A nanobody against the BRCT domain of Halorhodospira halophila DNA ligase

The surface this nanobody covers is a helix bearing alanines and acidic side chains, the loops at either end of it, and part of a second helix near the C-terminus. It belongs to the BRCT domain of DNA ligase from Halorhodospira halophila. All structures here are computed, and every gain or loss in binding is a model's prediction, not a measurement.

The target sequence is: ESVSSLAGRAFVVTGTLETMTRDEAKAAIEACGGRVTGSVSRKTDYLVAGADAGSKLNKARELGVEVVNESGLRELLAGAGA

The starting nanobody is: QVQLQESGGGLVQAGGSLRLSCAASGTISSIFYMGWYRQAPGKEREFVATISSGGRTYYADSVKGRFTISRDNAKNTVYLQMNSLKPEDTAVYYCAVLLGRYRLSLYWGQGTQVTVSS

In silico complex, binder last:
């Protein structure tokens, strides 16, 4: 079962993911209509945080940006990329 | 093992059209999407267009309305029709294929040069 696309949603990917590189995550998000940027801002919809995510995680918390791990990213992709 | 073979690049005057093709061969299973990226000298590679296995398409804002992505499922081939070309479209265009559901594998073509002269 699929849900609507990620169109209009902005993502930042940081840290180390288990089953994909950050470039692969970026490509998957873009394939579903999302955008990937290099820095977290108030316009960021999701921070995808892998291991050792560092300062971008702190910034996301400060700005109230939703944080997901790799499993959360997969749920978003499964809903949009079917 | 997947190989991607791009074709259709070249030199064209502004306002003109080109059609890029990319054929995927080898062991092709569970294609998540096929798409196009481009990279101009001194710039980062940027997303251009993608098409899912179900035919859903997305475009970068800079090409929307001018470029059309399509695919031939029987041939595992993706196309990019580029109309109303501008000098800013000058770049190496890369075909990309993302395979898998759980573990993702991203494959890139060698790139094809598109040069738009004024």
């Amino acid at each position: 079962e699929s849900v609507s696309s990620l169109a209009g949603r902005a993502f930042v990917v940081t840290g180390t993911l288990e089953t994909m590189t950050r470039d692969e995550a970026k490509a998957a998000i873009e394939a579903c209509g999302g955008r990937v940027t290099g820095s977290v801002s108030r316009k960021t919809d999701y921070l995808v945080a892998g291991a050792d995510a560092g300062s971008k995680l702190n910034k996301a918390r400060e700005l109230g940006v939703e944080v997901v791990n790799e499993s959360g990213l997969r749920e978003l992709l499964a809903g949009a990329g079917a | 093992q997947v190989q991607l073979q791009e074709s259709g690049g070249g030199l064209v005057q502004a306002g003109g059209s080109l059609r890029l093709s990319c054929a995927a061969s080898g062991t092709i299973s569970s294609i998540f999407y096929m798409g196009w990226y481009r990279q101009a000298p001194g710039k980062e590679r940027e997303f251009v267009a993608t098409i899912s296995s179900g035919g859903r398409t997305y475009y970068a804002d800079s090409v929307k309305g001018r470029f059309t992505i399509s695919r031939d499922n029987a041939k595992n081939t993706v196309y990019l029709q580029m109309n109303s070309l501008k000098p800013e479209d000058t770049a190496v265009y890369y075909c990309a294929v993302l395979l898998g559901r759980y573990r993702l594998s991203l494959y890139w073509g060698q790139g094809t040069q598109v040069t738009v002269s004024s």

Residues are numbered sequentially along each chain, not by an antibody scheme. Each variant is built on and compared with the baseline, the best design up to that point.

How does Phe32Trp + Tyr33Ser + Tyr58Asn compare with the starting design in predicted affinity? It outperforms it and becomes the baseline. In CDR1, Trp32 keeps the phenylalanine's contact with target Ala28 and also reaches Leu77. Ser33 only grazes target Ala31, where the tyrosine lay against both Ala27 and Ala31. In CDR2, Asn58 gives up tyrosine's broad contact with target Ser5, Ala31 and Cys32, stays against Gly33, and hydrogen-bonds to the Ala31 backbone. The larger ring and the new bond are both plausible benefits, but no change can be credited alone.

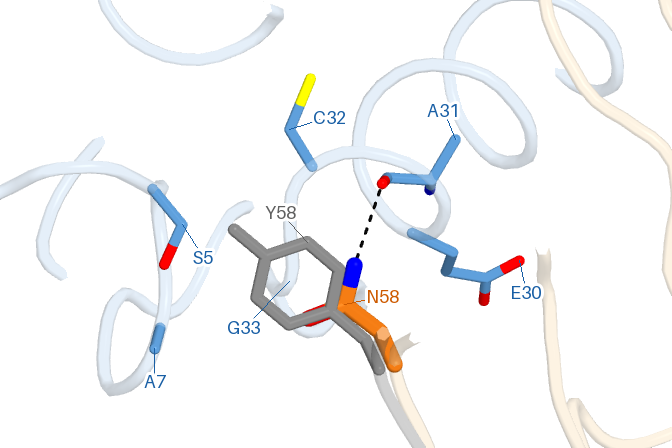
Tyr58Asn beside target Ala31, Cys32 and Gly33, with the old side chain gray, the new one orange and target residues blue. Only one of the repeated predictions is pictured each time, with dashes for its possible hydrogen bonds; the description keeps to bonds found in a majority of the models.

Rank Asn58Leu against the baseline: which is predicted to bind more strongly? The baseline, by far. The model finds no reliable placement for the variant. Leucine is close to asparagine in size but cannot make its side-chain hydrogen bond to target Ala31, so it may leave exposed backbone without a partner.

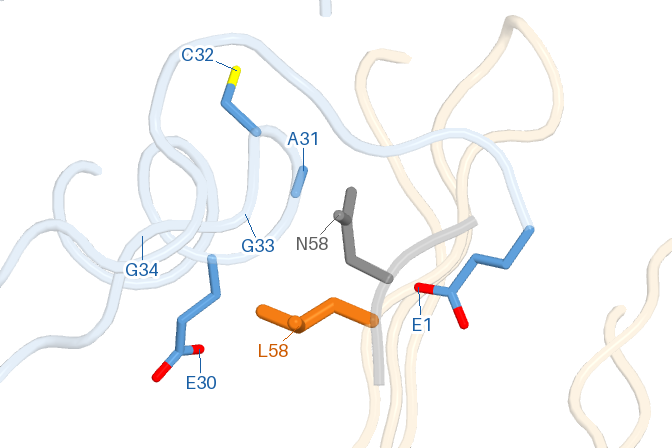
Asn58Leu near target Ala31, Cys32 and Gly33.

Does Leu104Arg gain or lose predicted affinity? It loses a great deal, and its docking becomes uncertain. Leu104, in CDR3, rests against target Met20 while its backbone hydrogen-bonds to that of Thr19. Arginine might seem a match for nearby target Glu24, but a charged group probably suits the methionine contact poorly.

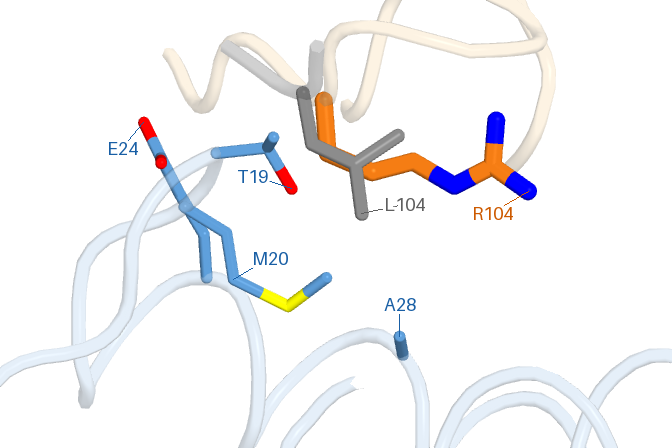
Leu104Arg overlaid on the baseline pose, near target Thr19, Met20 and Glu24.

With Leu104Ser, is the binder expected to be weaker or stronger? Much weaker, with no dependable binding mode. Serine could in principle keep the backbone bond to target Thr19, but it offers little to cover Met20. Together with the arginine result, this suggests that the position needs nonpolar bulk.

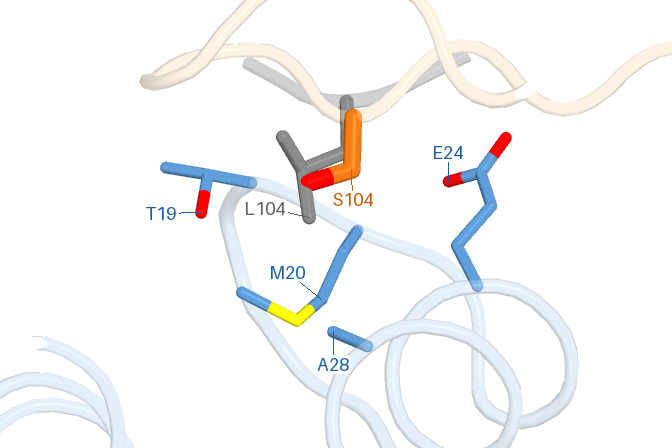
Leu104Ser overlaid on the baseline pose, near target Thr19 and Met20.

Should Ser33Gln + Tyr102Arg + Ser105Gly be expected to bind worse than the baseline? Yes, far worse, and the model cannot settle on a complex. The two serines only brush target Ala31 and Glu24, respectively, whereas CDR3's Tyr102 lies against Thr19 and Arg74 and makes a backbone hydrogen bond with the latter. An arginine there could be repelled by Arg74, and glycine could loosen the loop, but these effects cannot be separated.

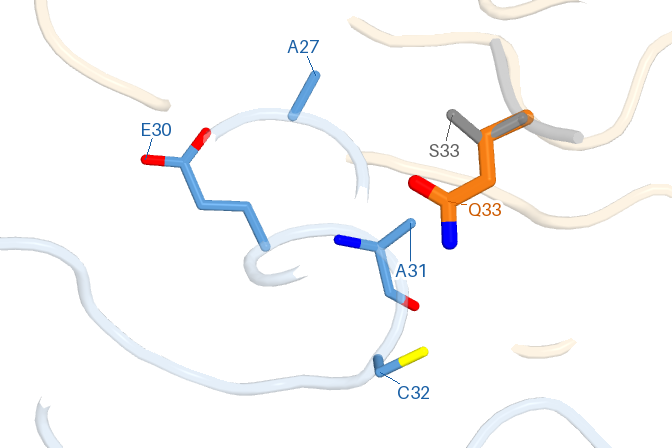
Ser33Gln overlaid on the baseline pose, near target Ala27 and Ala31.

How does Ser33Asn + Thr50Ile + Asn58Tyr compare in predicted affinity? It falls far short, with no trustworthy pose. In the baseline, all three binder positions meet target Ala31, with CDR2's Thr50 packed against it. Enlarging them together may crowd that spot, and it removes the asparagine's hydrogen bond. The starting design accommodates Tyr58, so that residue need not be the cause.

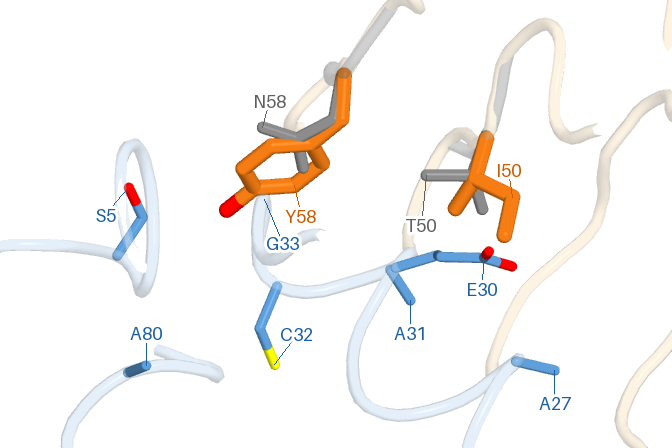
Asn58Tyr and Thr50Ile overlaid on the baseline pose, around target Glu30, Ala31 and Gly33.

Which is modelled as the stronger binder, Ser105Val or the baseline? The baseline, by a wide margin; the variant has no clear docking position. Ser105 in CDR3 makes only glancing contact with target Glu24, so lost contacts do not explain the result. Valine branches at its beta carbon and may disturb the shape of the loop.

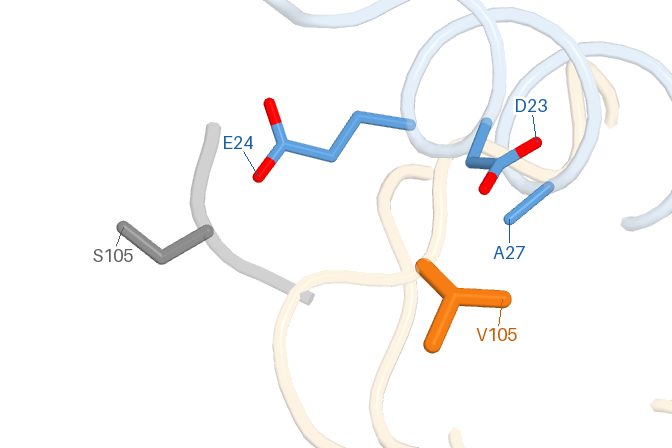
Ser105Val overlaid on the baseline pose, near target Asp23, Glu24 and Ala27.

Does Ser105Thr raise or lower the computed affinity? It lowers it sharply and leaves the pose unresolved. Threonine keeps serine's hydroxyl near target Glu24 and adds only a methyl group. That points to branching or bulk, more than lost polarity, as the likely difficulty.

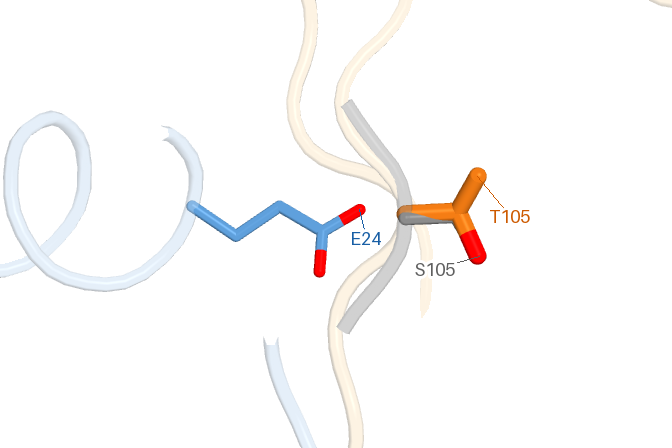
Ser105Thr overlaid on the baseline pose, beside target Glu24.

With Arg56Lys + Leu98Tyr + Leu106Phe, is predicted binding weaker or stronger? Far weaker, and no convincing complex forms in the model. In the baseline, CDR2's Arg56 touches target Ser4 and hydrogen-bonds to its backbone. In CDR3, Leu98 covers target Glu24, Ala27 and Ala28, while Leu106 meets Asp23 and Glu24. Two aromatic rings may fit poorly against this helix, though the lysine could also contribute.

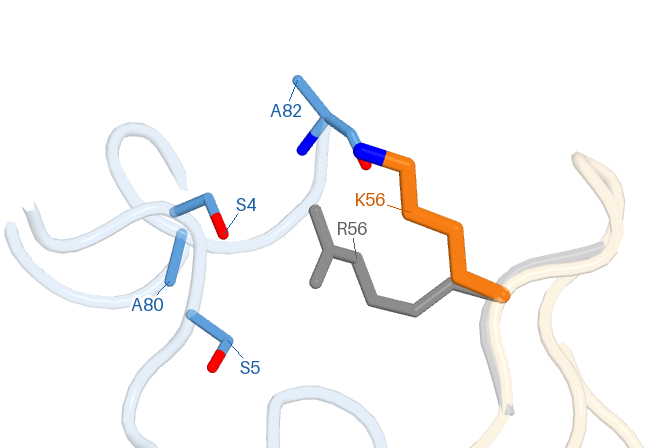
Arg56Lys overlaid on the baseline pose, near target Ser4 and Ser5.

Is Thr50Lys + Asn58Gln + Leu104Arg likely to bind worse than the baseline? Yes, the prediction is far worse, with no reliable pose. Lysine brings a long, charged chain to the contact with target Ala31, and glutamine lengthens the amide that bonds to that residue's backbone. Leu104Arg already causes a large drop alone, so little can be concluded about the other two changes.

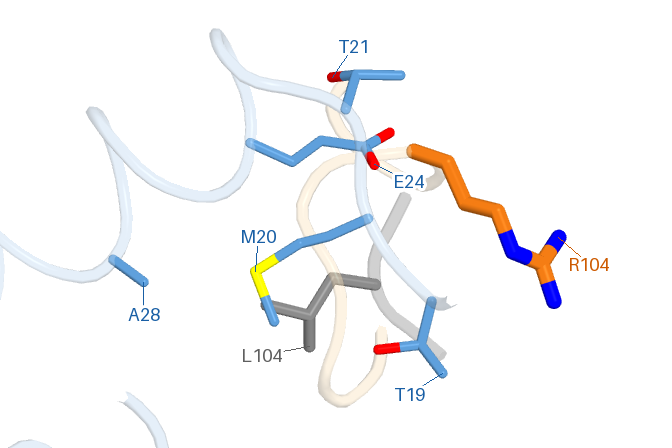
Leu104Arg overlaid on the baseline pose, near target Thr19, Met20, Thr21 and Glu24.

How does Ser105Ile measure up in predicted affinity? It falls well below the baseline and cannot be placed with confidence. Like valine and threonine, isoleucine is beta-branched. Since the serine scarcely meets target Glu24, the shared result more likely reflects limits on CDR3's shape or available space.

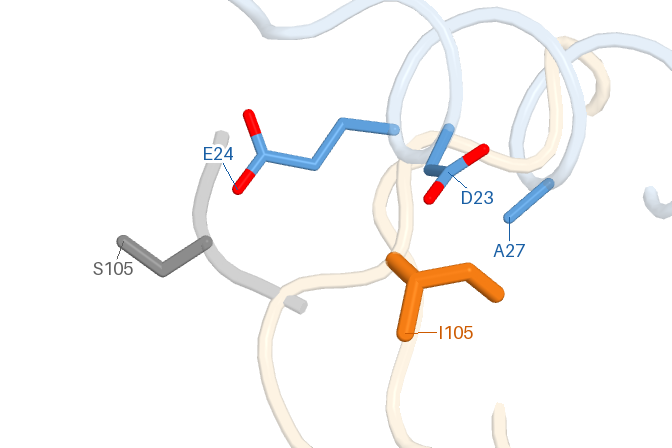
Ser105Ile overlaid on the baseline pose, near target Asp23, Glu24 and Ala27.

Rank Leu106Asn against the baseline: which should bind more strongly? The baseline is predicted to be much stronger, and the variant's placement is uncertain. Leu106 lies against target Asp23 and Glu24 and makes a backbone hydrogen bond with Glu24. Even acidic residues have nonpolar carbons near the main chain, which leucine probably covers better than an amide can.

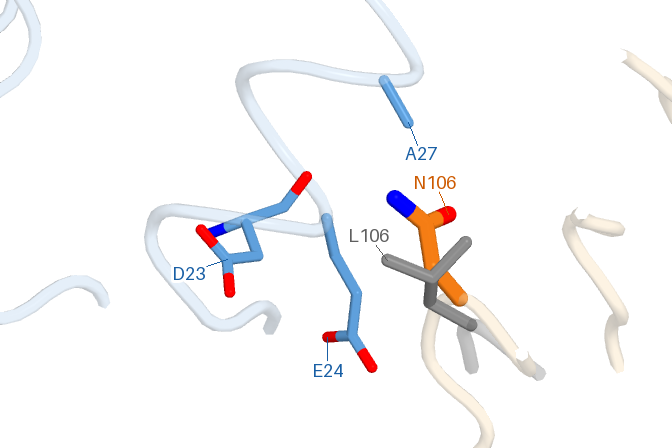
Leu106Asn overlaid on the baseline pose, near target Asp23 and Glu24.

Does Leu98Thr gain or lose affinity in the model? It loses heavily, with no well-defined pose. Leu98 spans target Glu24, Ala27 and Ala28 on the helix face. Alanines project very little, so the binder must supply the reach, and threonine is probably too short and polar.

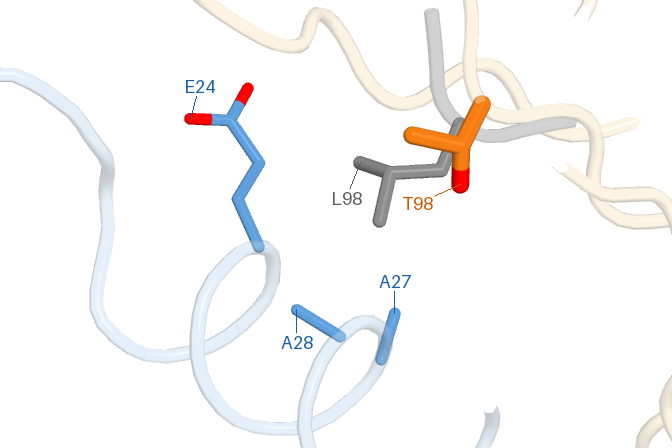
Leu98Thr overlaid on the baseline pose, facing target Glu24, Ala27 and Ala28.

With Arg56Leu, is the binder predicted to be weaker or stronger? Much stronger, and this variant becomes the baseline. The arginine's hydrogen bond to target Ser4 gives way to leucine packing against Cys32, a natural nonpolar partner. Other contacts adjust too: binder Asn58 trades its bond to target Ala31 for bonds to the backbones of Glu30 and Gly34. Binder Tyr37 loses its packing against target Glu30, and Leu104 loses its backbone bond to target Thr19, which therefore appears dispensable. The gain may come from the new packing, the rearranged bonds, or both.

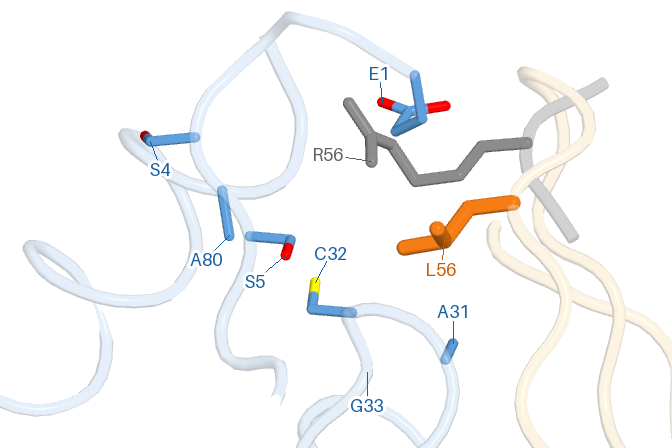
Arg56Leu near target Ser4, Ser5 and Cys32.

Should Leu104Phe be expected to bind worse than this baseline? No, it is predicted to bind better and is carried forward. Leucine now touches target Met20 and Glu24; phenylalanine keeps both and extends to Ala28. Binder Trp32 also gains a hydrogen bond to the target's Ala28 backbone, while Leu106 loses its backbone bond to Glu24. The gain fits the inference from arginine and serine that this site favors nonpolar bulk.

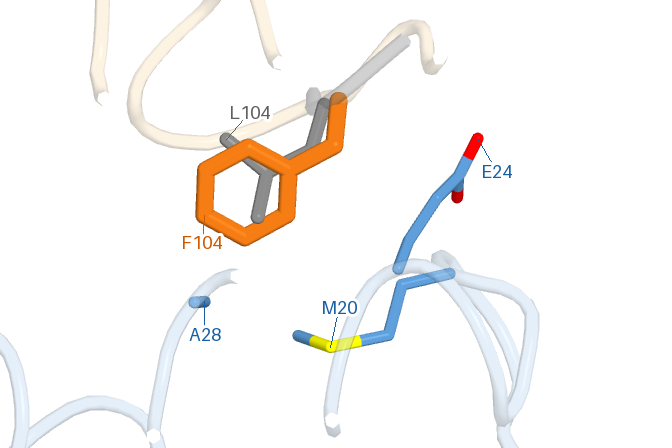
Leu104Phe beside target Met20, Glu24 and Ala28.

How does Ser33Lys + Ser52Pro + Tyr102Arg compare in predicted affinity? It falls far short of the baseline, and the binder shifts on the target. Lys33 presses on target Ala31, which serine only grazed, while Pro52 in CDR2 loses serine's faint contacts with Ala31 and Ala82. Arg102 merely brushes target Arg74 and Ala78, without the tyrosine's packing and backbone bond to Arg74. Framework residue Tyr37 moves its hydrogen bond from target Glu30 to the Ala27 backbone, and Thr50 gains one to Ala31. These apparently do not offset the losses, which include Trp32's bond to target Ala28 and Leu56's contact with Cys32. No single change can be blamed.

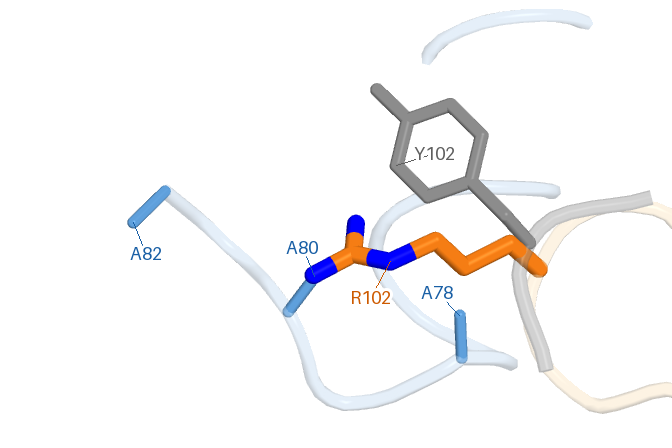
Tyr102Arg, with the baseline binder overlaid on the new pose, near target Ala78, Ala80 and Ala82.

The best design overall carries Phe32Trp + Tyr33Ser + Arg56Leu + Tyr58Asn + Leu104Phe. It is predicted to bind far better than the starting nanobody, with a confidently modelled interface.

Its sequence is: QVQLQESGGGLVQAGGSLRLSCAASGTISSIWSMGWYRQAPGKEREFVATISSGGLTNYADSVKGRFTISRDNAKNTVYLQMNSLKPEDTAVYYCAVLLGRYRFSLYWGQGTQVTVSS

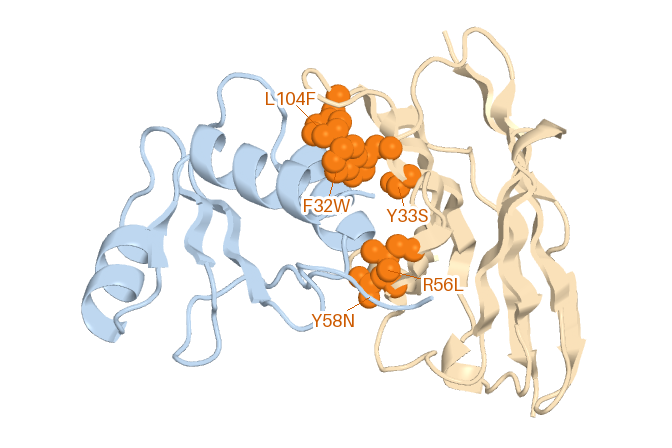
The final complex, with the target pale blue, the binder pale orange and side chains that differ from the start as orange spheres.

For this target, the predictions favor nonpolar cover along the helix and its edges. Binder Phe104, Leu98 and Leu106 together cover target Met20, Asp23, Glu24, Ala27 and Ala28. Trp32 bridges target Ala28, Cys32 and Leu77, and Leu56 also meets Cys32. Where target backbone is exposed, at Glu30 and Gly34, the predictions favor the short amide of Asn58. The best design also retains Tyr37, Phe47 and Thr50 around target Glu30, and backbone bonds from Arg101 and Tyr102 to target Arg74, although none of these is tested alone.

The predictions argue against arginine or serine at binder position 104, threonine at 98, asparagine at 106, leucine at 58, and beta-branched residues in place of Ser105. Arginine at 102 and larger replacements for Ser33 or Thr50 also fare poorly, but only in combinations, so those cautions are less certain.